# Fitting a nanobody to the helices of a cell wall-binding protein

The starting design is a 122-residue nanobody that sits across two helical stretches, and the loop between them, on a cell wall-binding protein from Alphaproteobacteria. Every structure and binding outcome here comes from computer predictions of the complex, with nothing measured in a lab.

The target, possibly one domain of a larger protein: MSLRDRYEAAVRGLTDRVAALRCAGLPPEAIARTVHAERRRLALLYKSLTPEPYRSRIAARTIRVYGNPQGPSIAFLRAQGKTWEAIIEGATRPGPPVGLDAEER

The starting nanobody: QVQLVESGGGVVQPGRSLRLSCAASGFLVNVLLDGWYRQAPGKQRELVASIFVREGLLNYADSVKGRFTISRDNSKNTMYLQMNSLKPEDTAVYYCATLGKEPGGTRFGFHWGQGTQVTVSS

A model of the two together, with the target as the first chain:
Amino acid sequence: MSLRDRYEAAVRGLTDRVAALRCAGLPPEAIARTVHAERRRLALLYKSLTPEPYRSRIAARTIRVYGNPQGPSIAFLRAQGKTWEAIIEGATRPGPPVGLDAEER
Amino acid sequence: QVQLVESGGGVVQPGRSLRLSCAASGFLVNVLLDGWYRQAPGKQRELVASIFVREGLLNYADSVKGRFTISRDNSKNTMYLQMNSLKPEDTAVYYCATLGKEPGGTRFGFHWGQGTQVTVSS
């Protein structure tokens, strides 16, 4: 299984996590905050495993697009008008970082 | 494998305090949440307070905000619920719970304690 495949599988696992947290009775804001944080953690983890030059390329793009190396913050997304449910959906949507598609592993 | 044991329940007057403890033993992987639930007679079980295990983020039901505080002592593998300014409507059986996966399991599930009775009355 490629690095990209492992990353996307981990992201799909966030959907199961969201479902469990909804069954636990948590409000959308609490769910959004935790799954967004986990999505950022996963992205940073898989970037750290990505070989150069792709790691640096991904980091540069992230800074260019979001103004920081960790990706969008909750504050950034809320300022864009995202609802808590939209943040949950965005955090669970599959998709690799730029560059991982070209060099799987 | 996971066992949860609550303690600290009892009968108290309105306005008083109680501290519940939940000692955990055994093993889970991918623990998401530790929490306290309560069930009053004739009511559905409801989430009272929770801690997201990795992030440390806290969540409280509106009815207990400002009165109850959840905390965890990782060295003792024990979770606490400090309940201040108790009201008759807080009367319920209180359960601690952990949301996680069994080793080798594919689904998140709850692991519950046996419950401890809290009664707030004159």
């Amino acid at each position: 299984m490629s690095l990209r495949d492992r990353y996307e599988a981990a992201v799909r696992g966030l959907t199961d996590r969201v479902a469990a947290l909804r069954c636990a009775g948590l409000p959308p804001e609490a769910i959004a905050r935790t799954v967004h944080a986990e999505r950022r953690r996963l992205a940073l983890l898989y970037k750290s495993l990505t070989p150069e030059p792709y790691r640096s390329r991904i980091a540069a793009r992230t800074i260019r697009v979001y103004g920081n190396p960790q990706g969008p913050s909750i504050a950034f997304l809320r300022a864009q008008g995202k609802t808590w449910e939209a943040i949950i959906e965005g955090a669970t949507r599959p998709g690799p970082p730029v560059g991982l598609d070209a060099e799987e592993r | 494998q996971v066992q949860l044991v609550e303690s600290g329940g009892g009968v108290v007057q309105p306005g008083r305090s109680l501290r519940l403890s939940c000692a955990a033993s055994g093993f889970l992987v991918n623990v998401l949440l530790d929490g306290w639930y309560r069930q009053a007679p004739g009511k559905q079980r409801e989430l009272v307070a929770s801690i997201f295990v990795r992030e440390g983020l806290l969540n409280y039901a509106d009815s207990v905000k400002g009165r109850f505080t959840i905390s965890r002592d990782n060295s003792k593998n024990t979770m606490y619920l400090q309940m201040n300014s108790l009201k008759p409507e807080d009367t319920a059986v209180y359960y601690c719970a952990t949301l996680g996966k069994e080793p080798g399991g594919t689904r998140f599930g709850f692991h519950w304690g046996q419950g401890t009775q809290v009664t707030v009355s004159s």

Numbering runs sequentially along each chain rather than following an antibody scheme. The binder's CDR1 and CDR3 loops cover the target helix from Asp16 to Ala24, while CDR2 reaches the helix from Ala30 to Arg41. In between, target Leu26 is surrounded by binder Leu33, Leu47, Phe52 and Asn59. From the binder's framework, Tyr37 hydrogen bonds to the backbone of target Ala24.

Each trial is compared with the incumbent, the best design so far, and its substitutions carry forward only if it improves on that design.

## Across the two helices

Trial 1. Binder Leu32 lies against target Arg17 and Leu21, and binder Leu99 against target Ala20. What happens with Leu32Tyr and Leu99His together?

Prediction: Computed binding goes down sharply. The variant cannot be placed reliably, so its contacts are unknown. Rigid, more polar rings may suit these sites less well than leucines, but this trial cannot divide the blame.

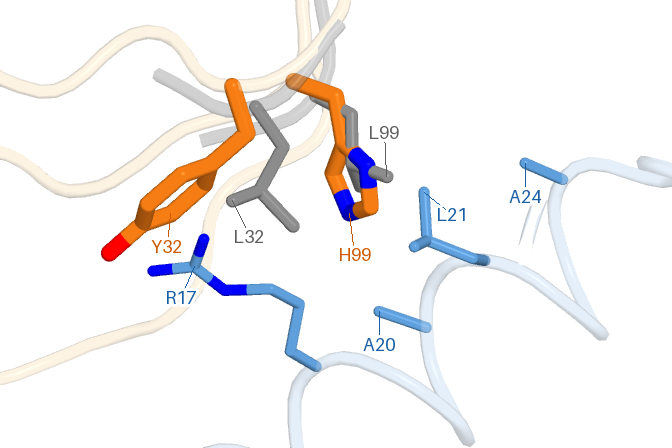
Leu32Tyr and Leu99His laid onto the earlier design's pose, with old side chains in gray, new ones in orange, and target Arg17, Ala20, Leu21 and Ala24 in blue. Only one of the repeated predictions is pictured each time, with dashes for its possible hydrogen bonds; the discussion ignores those that don't recur across predictions.

Trial 2. In CDR2, Glu55 touches and hydrogen bonds to target Thr34, close to the like charge of target Glu38. What does reversing its charge with Glu55Lys do?

Prediction: The variant is a poorer predicted binder, and its position on the target is uncertain. Lysine might attract Glu38 but could also repel the target's nearby Arg41, though there are no dependable contacts to confirm that.

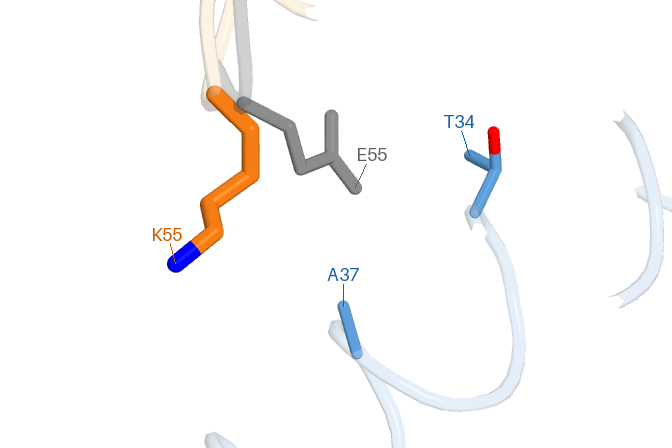
Glu55Lys beside target Thr34 and Ala37.

## Around the target's connecting loop

Trial 3. Binder Phe52 spreads its ring over target Leu21, Leu26, Ala30 and Thr34. How does the smaller, branched side chain of Phe52Ile fare?

Prediction: Predicted affinity rises, and Ile52 joins the incumbent. It touches only Leu26 and Thr34, but other contacts shift. Binder Glu55 trades its Thr34 hydrogen bond for contact with target Ala37 and a salt bridge to Arg41, and binder Phe110 reaches target Cys23. A compact hydrophobe probably lets the surrounding surfaces settle together better.

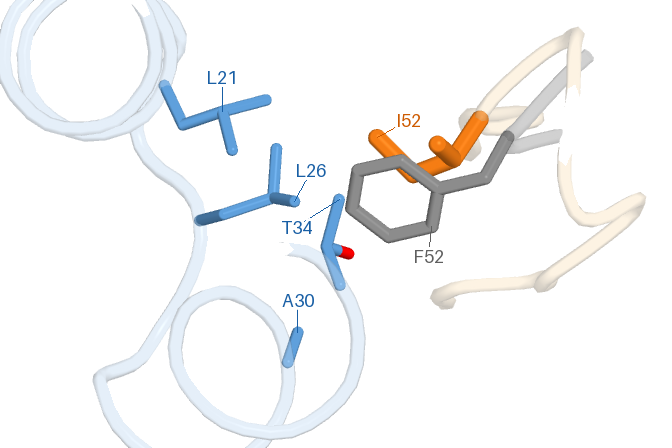
Phe52Ile among target Leu21, Leu26, Ala30 and Thr34.

Trial 4. Binder Ile52 now rests on target Leu26 and Thr34. What comes of putting a polar amide there with Ile52Gln?

Prediction: This design is predicted to bind worse. Glutamine keeps those contacts and adds hydrogen bonds to Thr34 and the target's Ala30 backbone, while binder Glu55 loses touch with target Ala37. The new bonds may not repay the cost of pulling an amide out of water.

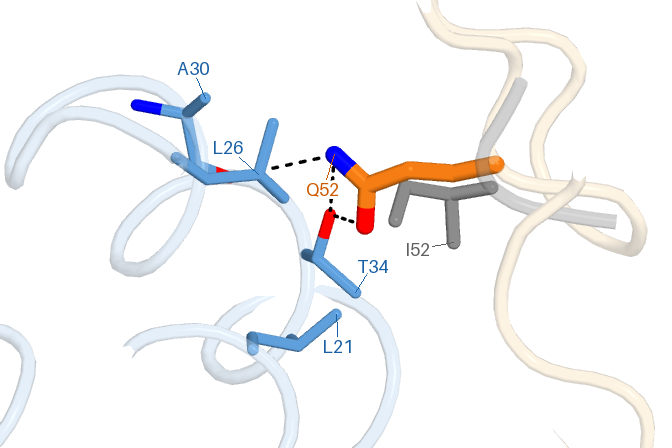
Ile52Gln with target Leu21, Leu26, Ala30 and Thr34.

Trial 5. In CDR3, Phe110 covers target Cys23 and Ala24 at the end of their helix. Does Phe110Leu make a difference?

Prediction: Computed binding holds about level, so the incumbent keeps Phe110. Leucine retains Ala24 and lets go of Cys23, while binder Leu99 picks up target Leu21. The loss and gain may offset each other.

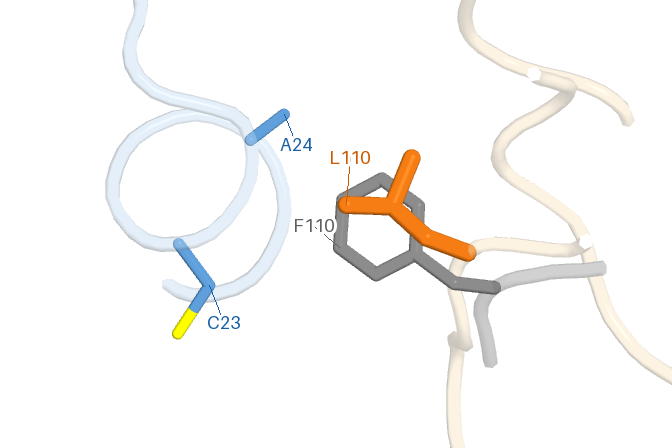
Phe110Leu next to target Cys23 and Ala24.

Trial 6. Binder Leu33 leans on target Leu26, and binder Ile52 on target Leu26 and Thr34. What follows from Leu33Gly with Ile52Leu?

Prediction: Predicted affinity falls steeply, and no trustworthy arrangement of the complex emerges. Glycine removes a hydrophobic partner of Leu26 and may loosen CDR1, but the different branching at position 52 could also matter.

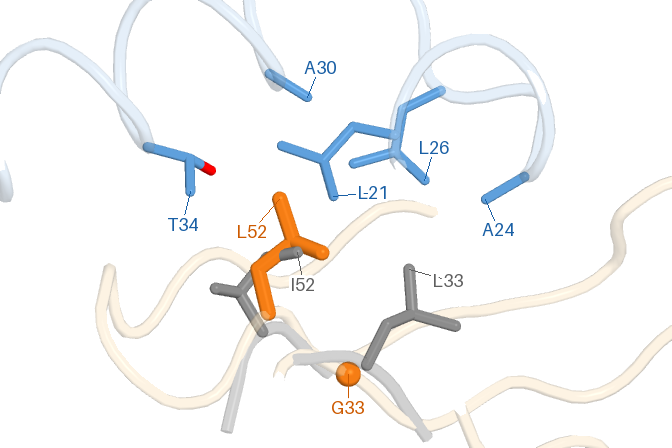
Leu33Gly and Ile52Leu laid onto the earlier design's pose, near target Leu21, Leu26, Ala30 and Thr34.

## The helix bearing target Arg17

Trial 7. Binder Asn30 has no consistent partner on the target, while binder Phe110 meets target Cys23 and Ala24. How do Asn30Asp and Phe110Leu do as a pair?

Prediction: Computed binding goes up, and both substitutions enter the incumbent. Asp30 forms a salt bridge with target Arg17, Leu110 keeps Ala24, and binder Leu99 again gains target Leu21. Since Phe110Leu alone changes little, the new link to Arg17 is the likelier source of the gain.

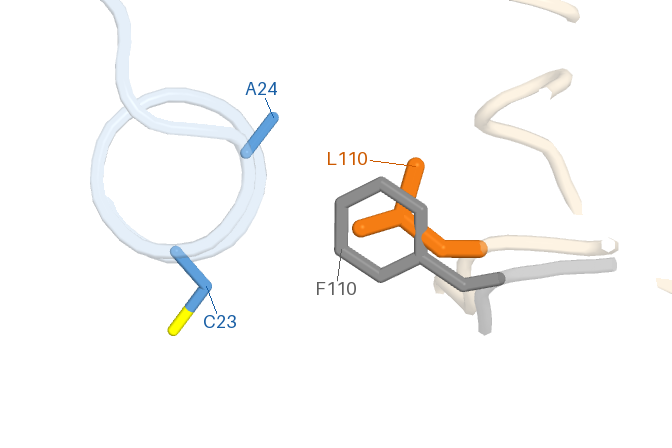
The Phe110Leu substitution, with target Cys23 and Ala24.

Trial 8. Binder Leu99 now lies over target Ala20 and Leu21. What does Leu99His do on its own?

Prediction: The result is a far poorer predicted binder. Histidine stays against Ala20, hydrogen bonds to its backbone and touches target Cys23, but leaves Leu21. Elsewhere, binder Leu57 gains target Thr34. The Ala20 patch seems to need a nonpolar cover more than a hydrogen bond. This substitution could account for the drop in trial 1, though it does not clear Leu32Tyr.

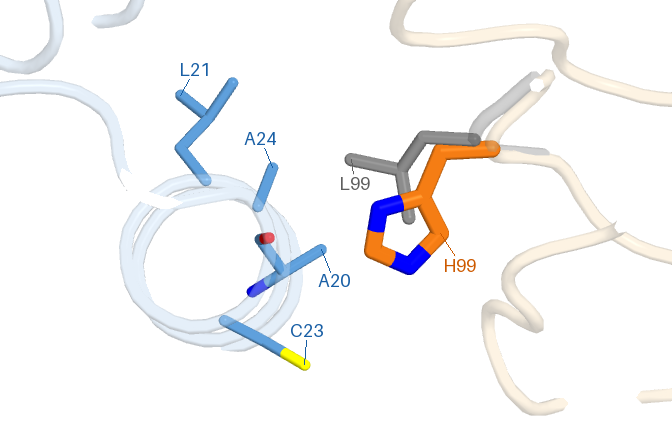
Leu99His against target Ala20, Leu21, Cys23 and Ala24.

Trial 9. The ring of binder Phe108 lies along target Asp16, Arg17 and Ala20. What if Phe108Glu puts an acid in its place?

Prediction: Predicted affinity is about the same, and Phe108 stays. Glutamate swaps the ring's contacts for a salt bridge to Arg17. Meanwhile, the binder's positive Lys101 comes near that arginine, and binder Leu99 loses target Leu21. The added attraction plausibly just balances these costs.

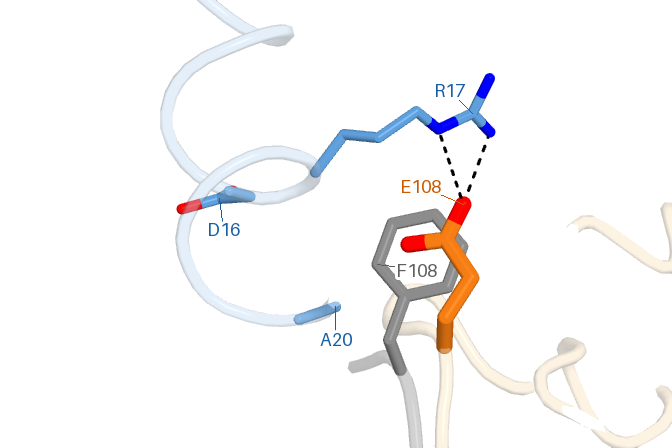
Phe108Glu alongside target Asp16, Arg17 and Ala20.

Trial 10. Binder Leu32 also touches target Arg17, along with Leu21. How does an acid fare here, as Leu32Glu?

Prediction: Computed binding goes down. Glu32 forms a salt bridge with Arg17 but gives up Leu21. Binder Glu55 also pairs with Arg17 and leaves target Ala37, binder Asp30 loses its own bridge, and binder Arg54 no longer rests on target Arg41. The acids appear to compete for the same arginine at the expense of nonpolar contact.

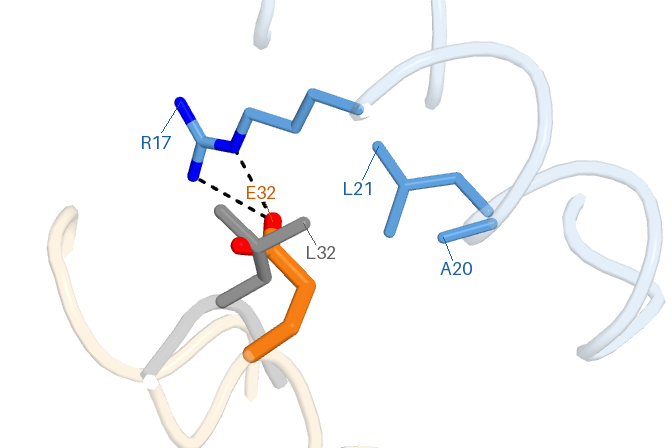
Leu32Glu facing target Arg17, Ala20 and Leu21.

## CDR2 and the helix bearing target Ala37

Trial 11. Binder Glu55 touches target Ala37 and forms a salt bridge with Arg41. What is the effect of shortening it with Glu55Asp?

Prediction: The variant is predicted to bind about as well, leaving the incumbent in place. Aspartate loses the bridge and only grazes Ala37, which suggests that glutamate's interactions here bring little net benefit.

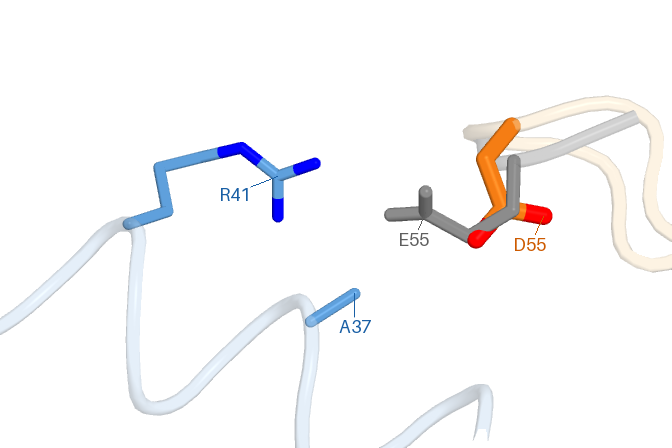
Glu55Asp near target Ala37 and Arg41.

Trial 12. Binder Arg54 lies against target Arg41, bringing positive charges close together. Where does Arg54Ser lead?

Prediction: Computed binding hardly moves, and Arg54 remains. Serine makes only glancing contact with target Glu38 and Arg41. Relief from repulsion may cancel the lost packing, or the position may simply contribute little.

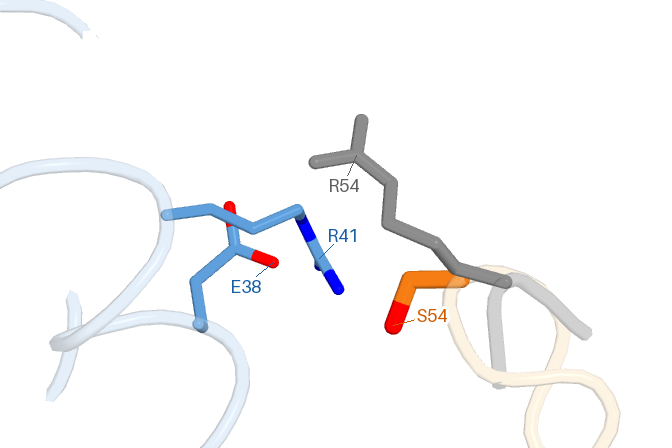
Arg54Ser opposite target Glu38 and Arg41.

Trial 13. Binder Leu57 rests against target Arg33. Does moving the side chain's branch point with Leu57Ile matter?

Prediction: Predicted affinity is essentially unchanged, so the incumbent keeps leucine. Isoleucine meets Arg33 too, and the long, flexible arginine can probably accommodate either shape.

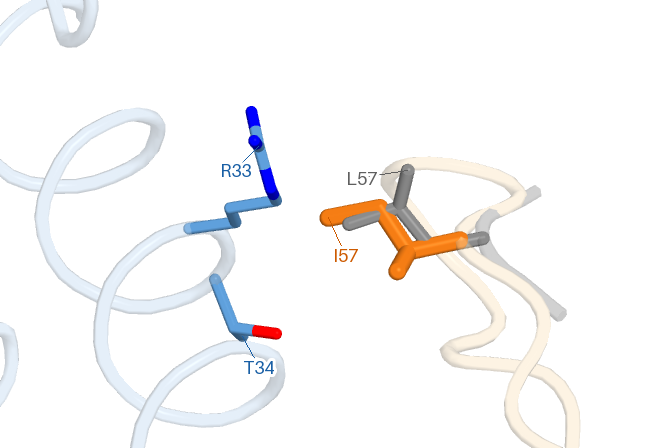
Leu57Ile beside target Arg33 and Thr34.

Trial 14. Binder Ile52 sits against target Leu26 and Thr34. What happens when Ile52Arg brings in a long, charged side chain?

Prediction: The arginine variant is predicted to bind worse. It keeps those neighbors, reaches target Ala30, and hydrogen bonds to Thr34 and the Ala30 backbone. However, binder Glu55 loses both its contact with target Ala37 and its bridge to Arg41. As with glutamine, a longer polar group seems costly to bury and may disturb how CDR2 sits.

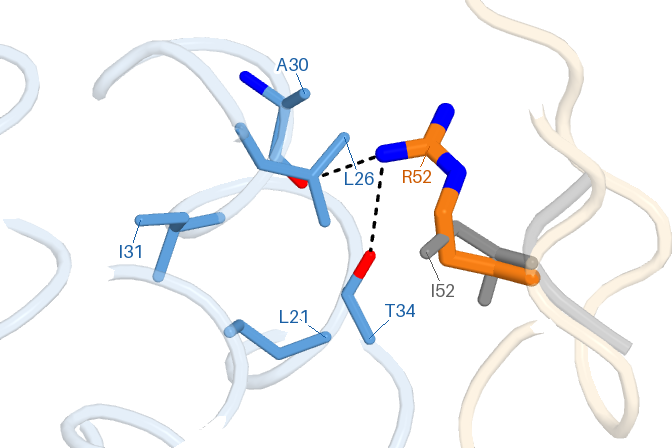
Ile52Arg amid target Leu21, Leu26, Ala30, Ile31 and Thr34.

Trial 15. In the incumbent, Glu55 still touches target Ala37 and pairs with Arg41. How does an aromatic ring do there, through Glu55Phe?

Prediction: This is a better predicted binder, and it becomes the incumbent. The salt bridge goes, Phe55 lies across target Ala37 and Glu38, and binder Asn59 gains target Ala30. A broad, uncharged ring probably suits the alanine methyl group and the glutamate's carbon stem better than the charged side chains tried here.

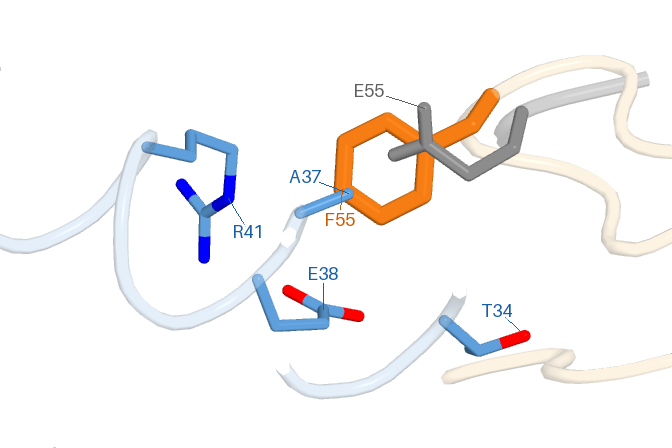
Glu55Phe with target Thr34, Ala37, Glu38 and Arg41.

## The CDR1 and CDR2 flanks

Trial 16. Binder Asp30 forms a salt bridge with target Arg17. What does lengthening it with Asp30Glu change?

Prediction: There is little change in computed binding, and Asp30 stays. Glutamate makes the same bridge, so the pairing appears tolerant of the extra length.

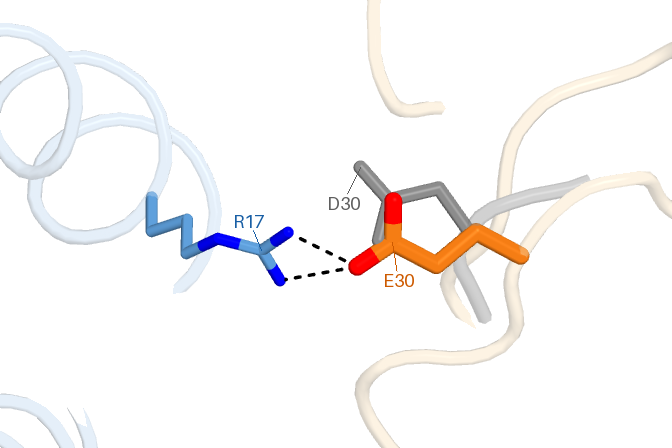
Asp30Glu next to target Arg17.

Trial 17. Binder Phe55 covers target Ala37 and Glu38, while binder Asn59 meets target Leu26, Pro27 and Ala30. What do Phe55Met and Asn59Phe do together?

Prediction: Predicted affinity falls. Met55 touches target Thr34 and Ala37 but not Glu38, and Phe59 keeps Leu26 and Ala30 but loses Pro27. The cause could be the missing ring at 55, the added bulk at 59, or both.

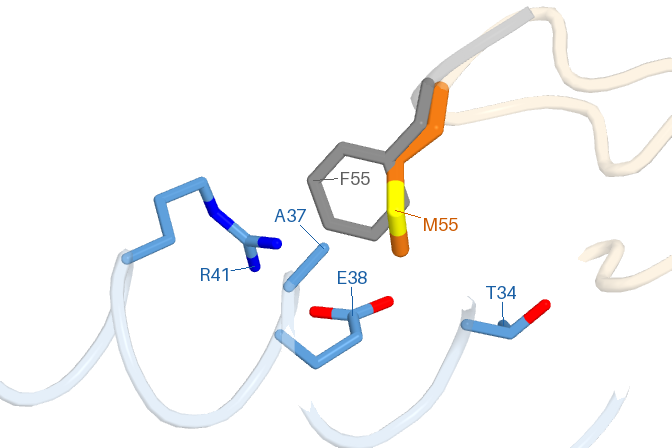
Phe55Met near target Thr34, Ala37, Glu38 and Arg41.

Trial 18. Binder Asp30 pairs its negative charge with target Arg17. How does the neutral amide of Asp30Gln compare?

Prediction: The two designs are predicted to bind about equally well, so the incumbent stands. Gln30 hydrogen bonds to Arg17. Because the shorter asparagine makes no lasting contact, engaging the arginine seems to matter more than carrying a charge.

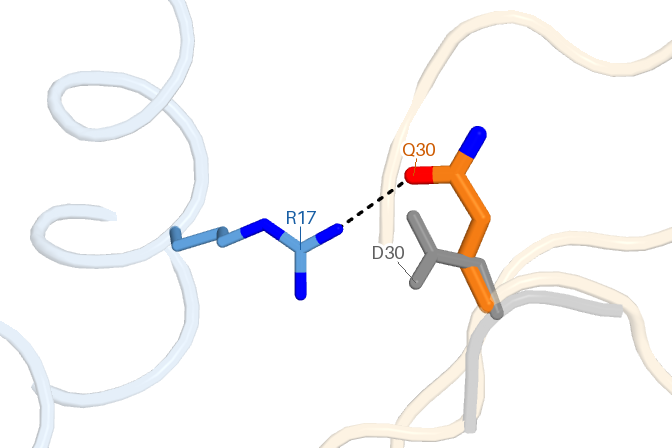
Asp30Gln facing target Arg17.

## The whole interface

The best design overall comes from trial 15 and carries Asn30Asp, Phe52Ile, Glu55Phe and Phe110Leu. It is predicted to bind far better than the start, and its interface is modelled with confidence.

Its sequence: QVQLVESGGGVVQPGRSLRLSCAASGFLVDVLLDGWYRQAPGKQRELVASIIVRFGLLNYADSVKGRFTISRDNSKNTMYLQMNSLKPEDTAVYYCATLGKEPGGTRFGLHWGQGTQVTVSS

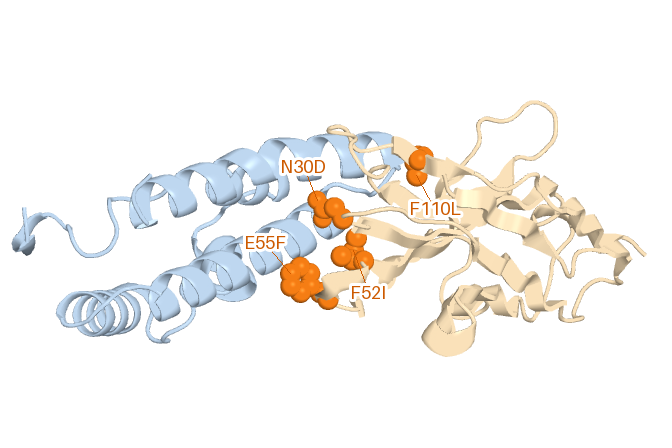
The whole final complex, with the target in pale blue, the binder in pale orange, and side chains that differ from the start as orange spheres.

Against this target, the predictions favor a nonpolar center. Binder Leu32 and Leu99 cover the surface around target Ala20 and Leu21, while binder Leu33, Leu47 and Asn59 gather around target Leu26. Binder Tyr37, never varied here, holds the backbone of target Ala24. Among the side chains tried, the binder does best with a compact isoleucine at 52 against target Thr34, and a phenylalanine at 55 over target Ala37 and Glu38.

Binder position 30 favors a polar side chain that engages target Arg17, whether aspartate, glutamate or glutamine. Positions 54, 57, 108 and 110 each tolerate the alternative tried.

The substitutions to avoid are those that put polar or charged groups at binder positions 32, 52 and 99, where computed binding goes down despite new hydrogen bonds or salt bridges. The predictions also disfavor lysine at 55 and the pairs Leu33Gly with Ile52Leu and Phe55Met with Asn59Phe.